Student: What is the target here, and where does the binder sit on it?

Tutor: The target is an SRPBCC family protein from Haloarculaceae, and the chain shown may be just one domain of it. SRPBCC proteins are known for a fold that wraps around a deep, greasy pocket. The binder is a 64-residue miniprotein with three helices. Every pose and every effect on binding we discuss is computed, read from how a structure predictor rates the interface, and none of it is measured.

Target sequence: MGRSITGGSSVRHIDSRPLLEDPIVIVLDDSIAIDATPADIAAFVANLDANYTLLSDDHIHFASLTGDPTTEGATFCQFEYFRERIVGGRYLVESVDPERRYVFAVTGPRSLLGGRLEFSIEPTADGVVLTERLELGYSVPLVSAVVDRLVGIAFADTIDALRAHQREGLENFRTAIETGTATLDP

Starting binder sequence: MFAGANLFAQGDDEQILVDVLSDIAEAKYKGASREAVLKMMEEEKAQLPPELQEKAEELMKTFL

This is the structural model for those sequences.
């Protein structure tokens, strides 16, 4: 584990401290209880082509590129409005443990720049707890005071927006299932 | 829900297709008419390498 060796002015160009040895992964983790079965959650994911736009008014479109979202190795894309921009993403279905865990990874750039989205399903006496874990798999190296300060400021606002977006998505996920609006075809 | 994870996308053949679909999604979100969207689809498809045009058409149809 890299120790924090930064001080108030540690990012100045004369700083001889090494950059972080491991990338910093930002993790956003939130959970919601849903009156549903693990199979219902799995069916929601299998039908993302119909269900994606239920998760936010800002979700625009979902398309499978190869395979489907419950098949390991498949790819899909999605488009949504976020922070005043249309954003589109391509995802690999990295791991599937049916009715328990789904991992989608941003496909594309060098190994250090991908993000990862994990859904975990825990059965309970009254339904399930759905956990969404968003991992931002890029590093934030400390190279100068100016760069570090600018990244920190812009990053904080984006993190707050992502947390709110994550919570909204979980609440809409629950609403879509509990009201019978979601497509849950086998 | 997926927004943060796609900040670092790069170009390759599949990403070129995703970028084209992004243009179409933006137009629909902003209320472009069906005629304008269809015209955009044809123009974007025609600019793609020939080997990508069939897949692009398939993916564009998911908007219709």
């Amino acid at each position: 584990m890299g120790r924090s060796i930064t001080g108030g002015s540690s990012v100045r160009h004369i700083d001889s401290r090494p950059l972080l040895e491991d990338p910093i992964v930002i993790v956003l983790d939130d959970s919601i209880a849903i009156d549903a079965t693990p199979a219902d959650i799995a069916a929601f994911v299998a039908n993302l082509d119909a269900n994606y736009t239920l998760l936010s008014d800002d979700h625009i479109h979902f398309a499978s590129l190869t395979g489907d979202p419950t098949t390991e190795g498949a790819t899909f894309c999605q488009f949504e409005y976020f922070r005043e921009r249309i954003v589109g993403g391509r995802y690999l279905v990295e791991s599937v443990d049916p009715e328990r865990r789904y991992v989608f990874a941003v496909t594309g750039p060098r190994s250090l720049l991908g993000g990862r989205l994990e859904f975990s399903i825990e059965p309970t006496a009254d339904g399930v707890v759905l956990t969404e874990r968003l991992e931002l798999g890029y590093s934030v190296p400390l190279v100068s005071a100016v760069v570090d300060r600018l990244v920190g400021i812009a990053f904080a606002d984006t993190i707050d927006a992502l947390r709110a977006h994550q919570r909204e998505g979980l609440e809409n996920f629950r609403t879509a299932i509990e009201t019978g609006t979601a497509t849950l075809d086998p | 829900m997926f927004a943060g994870a796609n900040l670092f996308a790069q170009g390759d053949d599949e990403q070129i297709l995703v970028d084209v679909l992004s243009d179409i999604a933006e137009a629909k979100y902003k209320g472009a008419s069906r005629e304008a969207v269809l015209k955009m689809m044809e123009e974007e498809k025609a600019q793609l390498p020939p080997e990508l045009q069939e897949k692009a058409e398939e993916l564009m149809k998911t908007f219709l």

Student: And the site itself?

Tutor: It is mostly a face of neighbouring strands on the target. Ile60, Leu65, Cys77, Phe79 and Tyr81 give it a greasy character, His61, Thr66 and Thr75 add polar spots, and Arg90 brings positive charge. At one edge lie Thr107, Gly108, Pro109 and a second positive residue, Arg110. The binder covers this mainly with helix 1, while the end of helix 3 reaches His61 and Leu65.

Student: The first round is p.Glu14Asp, on helix 1. Glu14 packs on the target's Leu65 and Arg90, hydrogen-bonds to Thr75 and forms a salt bridge with Arg90. What's the predicted binding verdict?

Tutor: Unfavorable: weaker predicted binding, so the starting design remains the parent sequence. The model finds no docked arrangement it trusts, which leaves no new contacts to read. Aspartate keeps the charge but is shorter, so it probably cannot reach all of those partners.

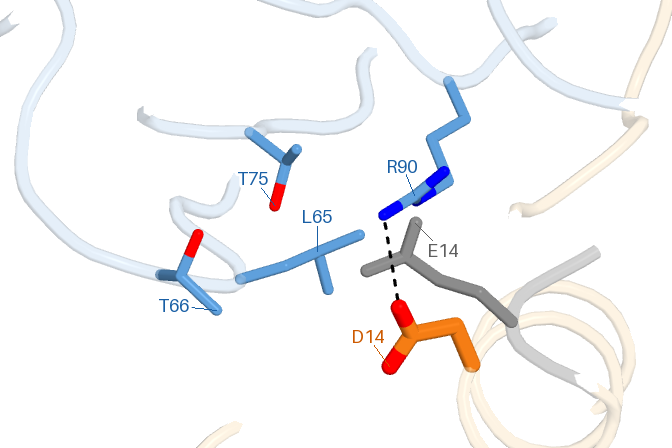
Close-up of p.Glu14Asp, with the old side chain in gray, the new one in orange and the target's Leu65, Thr66, Thr75 and Arg90 in blue. Each close-up shows one of several predicted models, with close polar atoms joined by dashes; the description keeps to bonds found in a majority of the models.

Student: Next, three swaps together: p.Gln10Phe, p.Ser22His and p.Phe63His. Gln10 packs on Pro109, Ser22 on Phe79 and Phe63 on His61. Would that be an upgrade for binding?

Tutor: No, a large downgrade in the predictions, and the parent sequence is unchanged. Again the model cannot place the binder with confidence. Because the three swaps arrive together, this round cannot say which of them does the harm.

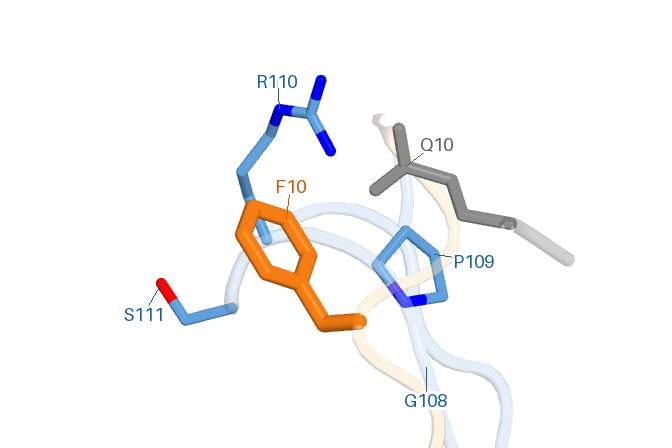
Close-up of p.Gln10Phe laid onto the earlier design's pose, near the target's Gly108, Pro109, Arg110 and Ser111.

Student: Now p.Thr62His, near the end of helix 3, where Thr62 hydrogen-bonds to the target's His61. True or false: the binder is now predicted to bind less well than the parent sequence?

Tutor: True, and by a wide margin, so threonine stays. No reliable pose comes back. Histidine is polar too, so lost polarity is not the obvious problem; its larger size may be.

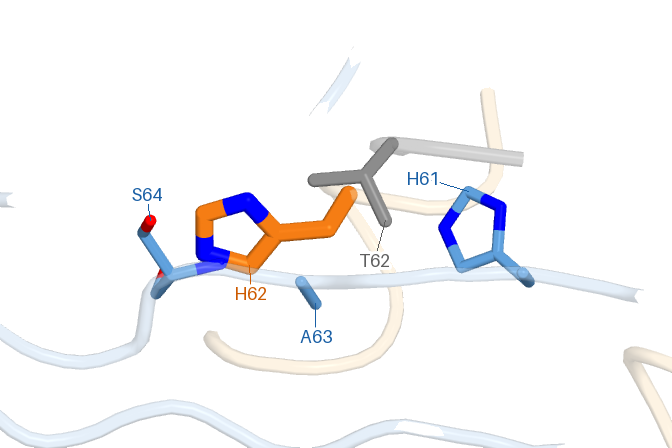
Close-up of p.Thr62His, near the target's His61, Ala63 and Ser64.

Student: The same position, then, with p.Thr62Tyr. It replaces the same hydrogen bond to His61, but brings a hydroxyl of its own. What's the predicted verdict?

Tutor: Unfavorable: much weaker predicted binding, and the parent sequence stands. The docking is once more unresolved. Tyrosine keeps a hydroxyl but adds a big ring, which again suggests that bulk is poorly tolerated here.

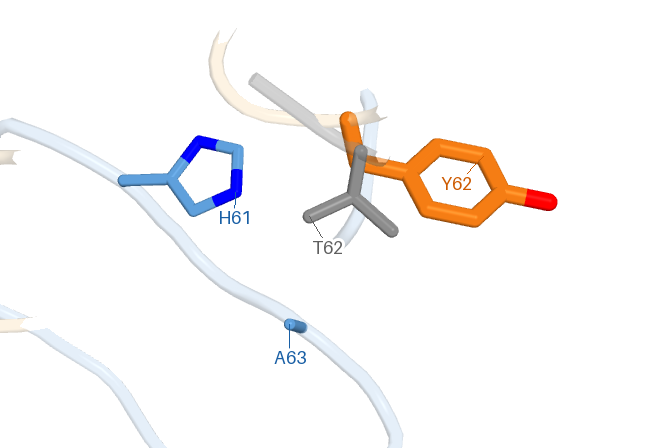
Close-up of p.Thr62Tyr laid onto the earlier design's pose, near the target's His61 and Ala63.

Student: Back to helix 1 with p.Glu14Val. Glu14 still has its packing on Leu65 and Arg90, its hydrogen bond to Thr75 and its salt bridge with Arg90. Suppose someone makes that swap: an upgrade?

Tutor: No, a steep downgrade by prediction, and Glu14 is kept. The model offers no dependable pose. Valine is greasy and could suit Leu65, but it has no charge for Arg90 and no polar group for Thr75, which likely costs more.

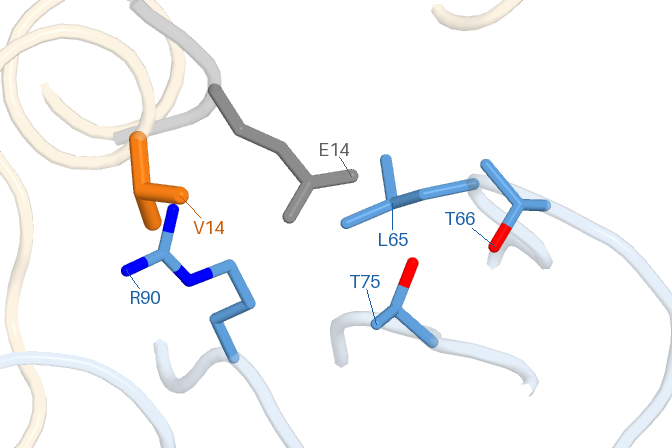
Close-up of p.Glu14Val laid onto the earlier design's pose, near the target's Leu65, Thr66, Thr75 and Arg90.

Student: Another trio: p.Gln15Glu on helix 1, with p.Val37Ile and p.Glu44Lys on helix 2. Gln15 only grazes Arg90, and the two helix 2 residues have no lasting contact with the target. True or false: the predicted binding falls below that of the parent sequence?

Tutor: False; it is predicted to bind better, and all three swaps enter the parent sequence. The pose shifts a little. Glu15 now packs on Arg90 and forms salt bridges with Arg90 and Arg110, while Glu14 gains a hydrogen bond to Thr66. Some contacts made by the binder's Met1 disappear. A negative side chain facing two arginines makes good sense, but the swaps at 37 and 44, still without steady target contact, could also contribute.

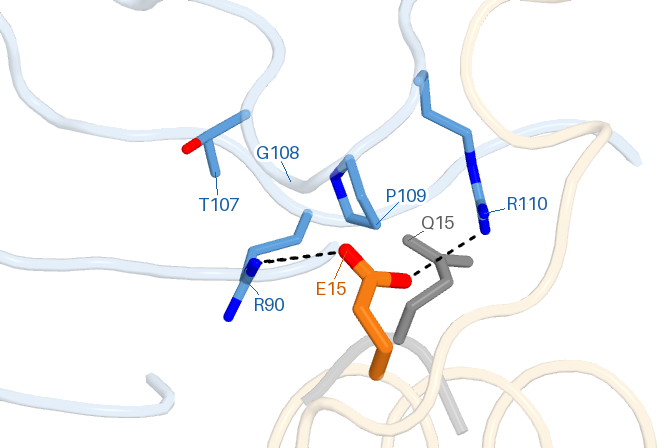
Close-up of p.Gln15Glu, near the target's Arg90, Thr107, Gly108, Pro109 and Arg110.

Student: With those three in place, p.Thr62Ile comes up. Thr62 still hydrogen-bonds to His61. What's the predicted verdict?

Tutor: Unfavorable: far weaker predicted binding, so the parent sequence keeps Thr62. There is no trustworthy pose to inspect. Isoleucine cannot make the side-chain hydrogen bond, and like histidine and tyrosine it is larger than threonine. Size is the feature all three failures share.

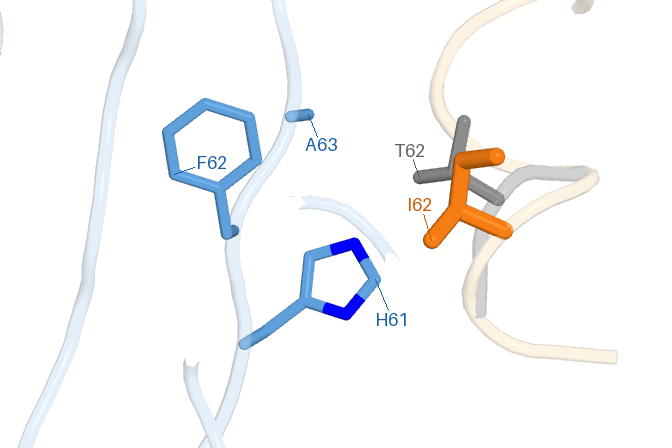
Close-up of p.Thr62Ile laid onto the earlier design's pose, near the target's His61, Phe62 and Ala63.

Student: Next is p.Tyr29Met, toward the far end of helix 1. Tyr29 packs on the target's Ile60 and Tyr81. Would methionine be an upgrade?

Tutor: No, a large predicted downgrade, and Tyr29 stays. The model loses its confident placement. Methionine is greasy and flexible but lacks both the aromatic ring and the hydroxyl, and either loss could matter.

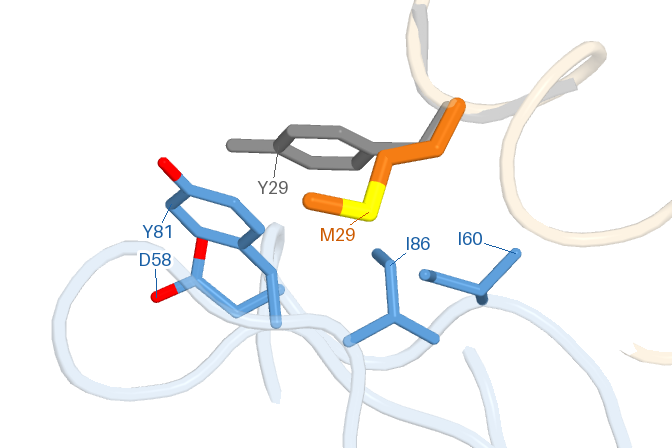
Close-up of p.Tyr29Met laid onto the earlier design's pose, near the target's Asp58, Ile60, Tyr81 and Ile86.

Student: On helix 3, p.Lys55Arg. The lysine side chain hydrogen-bonds to the backbone of Leu65. True or false: the binder is predicted to do less well than the parent sequence?

Tutor: False; predicted binding improves, and Arg55 joins the parent sequence. It keeps the bond to Leu65's backbone and adds one to Thr66. Arginine holds the same positive charge but has more hydrogen-bonding groups, which probably helps it serve both.

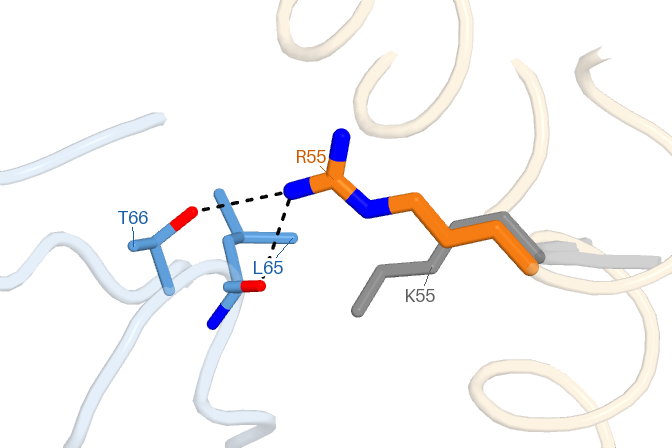
Close-up of p.Lys55Arg, near the target's Leu65 and Thr66.

Student: Now p.Asp12Gln on helix 1. In the starting design Asp12 has a salt bridge with Arg90, but in the current parent sequence it has no steady target contact. What's the predicted verdict?

Tutor: Favorable: stronger predicted binding, so Gln12 is carried forward. Gln12 has no steady contact either, so its own contacts don't explain the gain. The visible change is at Glu15, which now packs on Gly108 and hydrogen-bonds to Thr107 and to Gly108's backbone.

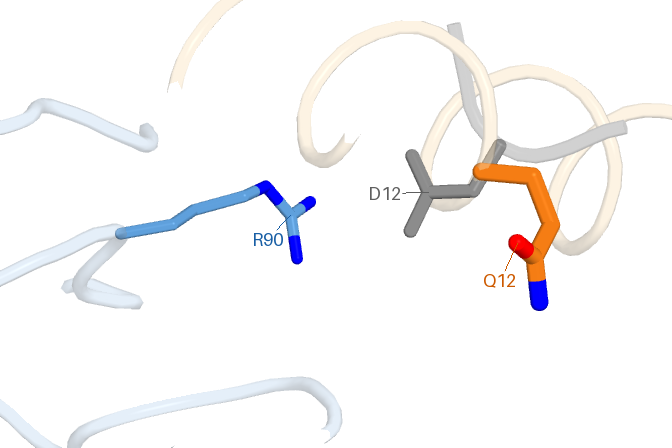
Close-up of p.Asp12Gln, near the target's Arg90.

Student: Then p.Phe63Met, at the end of helix 3, where Phe63 packs on His61. An upgrade?

Tutor: No, more of a wash in the predictions, and the parent sequence keeps Phe63. Met63 still packs on His61, though Arg55 loses its hydrogen bond to Thr66. Both side chains are large and greasy, which may be enough at this spot.

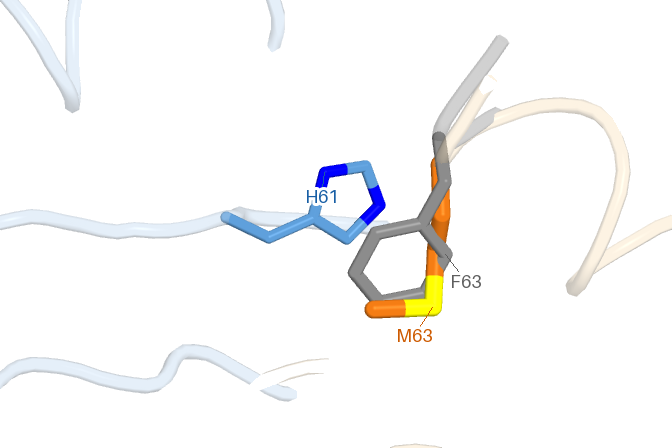
Close-up of p.Phe63Met, near the target's His61.

Student: What about p.Arg55Gln? Arg55 hydrogen-bonds to Leu65's backbone and to Thr66. True or false: the binder is predicted to bind less well than the parent sequence?

Tutor: True, and much less well, so Arg55 remains. The binder settles into a different pose, with Gln55 hydrogen-bonding to Arg90 instead. Glutamine is shorter and uncharged, and the bonds to Leu65 and Thr66 are gone.

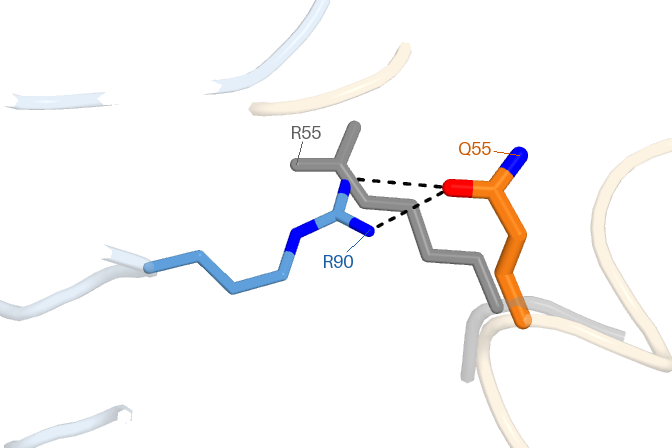
Close-up of p.Arg55Gln with the old binder laid onto the new pose, near the target's Arg90.

Student: And p.Arg55Glu, which gives up the same two hydrogen bonds but could offer a negative charge to Arg90? What's the predicted verdict?

Tutor: Unfavorable: far weaker predicted binding, with the parent sequence unchanged. Glu55 does form a salt bridge with Arg90, but in a different pose. One new salt bridge apparently doesn't make up for losing arginine's positive charge and its hold on Leu65 and Thr66.

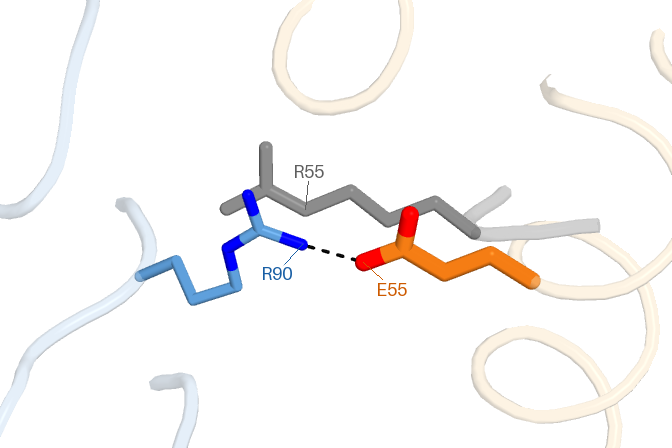
Close-up of p.Arg55Glu with the old binder laid onto the new pose, near the target's Arg90.

Student: A subtle one: p.Leu21Ile on helix 1. Leu21 packs on Phe79. Is it an upgrade?

Tutor: No, a large predicted downgrade, and Leu21 stays. Ile21 still packs on Phe79, but the whole pose is different. The two side chains match in size and greasiness, differing only in where they branch, so the listed contacts don't explain so large a drop.

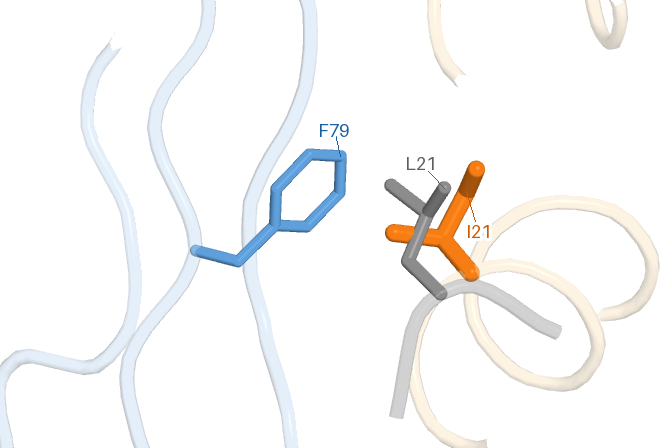
Close-up of p.Leu21Ile with the old binder laid onto the new pose, near the target's Phe79.

Student: One position along, p.Ser22Tyr. Ser22 packs lightly on Phe79. True or false: predicted binding falls behind the parent sequence?

Tutor: False; it is predicted to bind about as well, but with no gain Ser22 is kept. Tyr22 packs on Phe79, Ile86 and Arg110, and Arg55 picks up a bond to Ser64's backbone. Meanwhile Glu15 loses its hydrogen bonds to Thr107 and Gly108, and Val18 loses Cys77. Gains and losses seem to cancel.

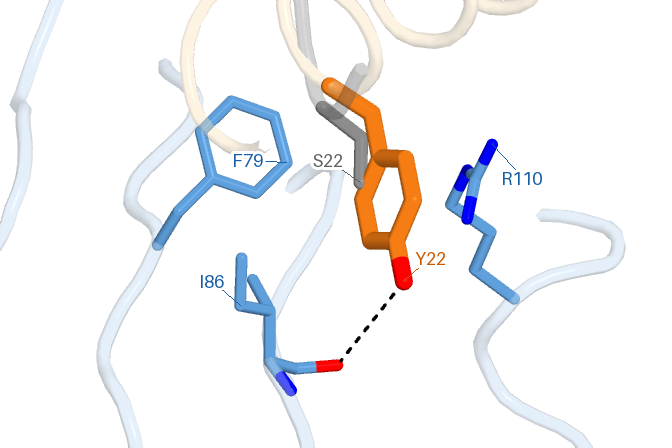
Close-up of p.Ser22Tyr, near the target's Phe79, Ile86 and Arg110.

Student: Three at once again: p.Glu14Tyr, p.Glu15Gln and p.Phe63Met. Glu14 contacts Leu65, Thr66, Thr75 and Arg90; Glu15 contacts Arg90, Thr107, Gly108 and Pro109; Phe63 packs on His61. What's the predicted verdict?

Tutor: Unfavorable: much weaker predicted binding, and the parent sequence holds. No confident docking emerges. Since p.Phe63Met alone makes little difference, suspicion falls on the other two, which together remove both negative charges facing Arg90. Their shares can't be separated.

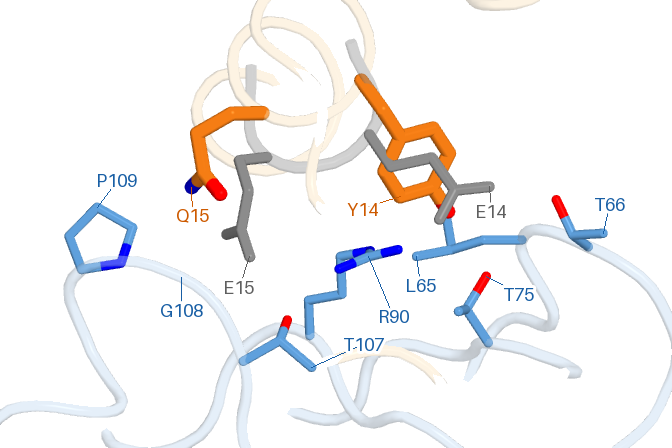
Close-up of p.Glu14Tyr and p.Glu15Gln laid onto the earlier design's pose, near the target's Leu65, Thr66, Thr75, Arg90, Thr107, Gly108 and Pro109.

Student: And p.Gln10Phe by itself? Gln10 now only brushes Thr66. Would it be an upgrade?

Tutor: No, a large predicted downgrade, so Gln10 stays. Phe10 finds no steady contact, the pose shifts, Glu15 loses its salt bridge with Arg90, and Val18 lets go of Leu65 and Cys77. A big greasy ring with nothing to pack on probably disturbs its neighbours. It also shows that this swap alone is enough to do harm in the earlier trio.

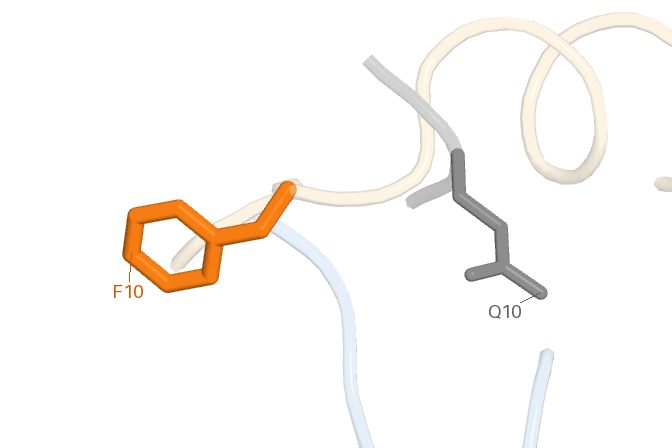
Close-up of p.Gln10Phe with the old binder laid onto the new pose, where no target residue is close enough to be drawn.

Student: So which design stands at the end?

Tutor: The parent sequence carrying p.Asp12Gln, p.Gln15Glu, p.Val37Ile, p.Glu44Lys and p.Lys55Arg. It is predicted to bind far better than the starting design, with a confident modelled interface.

Final binder sequence: MFAGANLFAQGQDEEILVDVLSDIAEAKYKGASREAILKMMEEKKAQLPPELQERAEELMKTFL

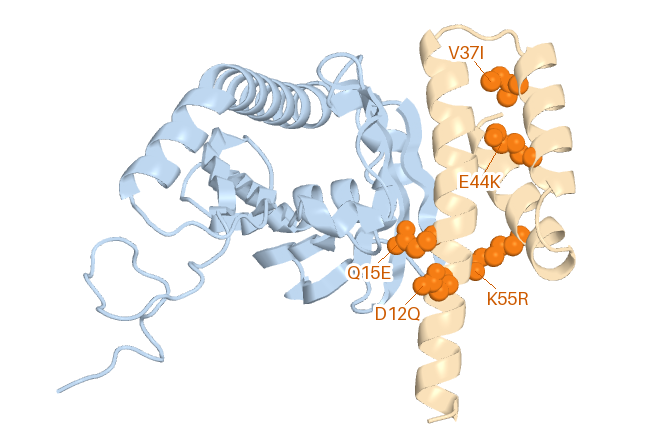
The whole final complex, with the target in pale blue, the binder in pale orange and the side chains that differ from the start as orange spheres.

Student: What does this target want from a binder, then?

Tutor: The predictions favor negative charge facing Arg90. Position 14 wants glutamate: shortening it or swapping it for valine hurts. Glutamate also looks good at 15, though it is never tested alone. Position 55 wants a long, positive side chain that can hydrogen-bond at Leu65 and Thr66, with arginine ahead of lysine and both glutamine and glutamate poor.

Over the greasy strands, keep Leu21 against Phe79 and Tyr29 against Ile60 and Tyr81. Val18, Ala25 and Leu59 also pack there, but no round tests them. Near His61, position 62 favors small, polar threonine, while 63 accepts phenylalanine or methionine. Position 22 tolerates serine or tyrosine.

Avoid bulk at 62, phenylalanine at 10, and the loss of positive charge at 55. And treat glutamine at 12 as a predicted gain whose cause remains unclear.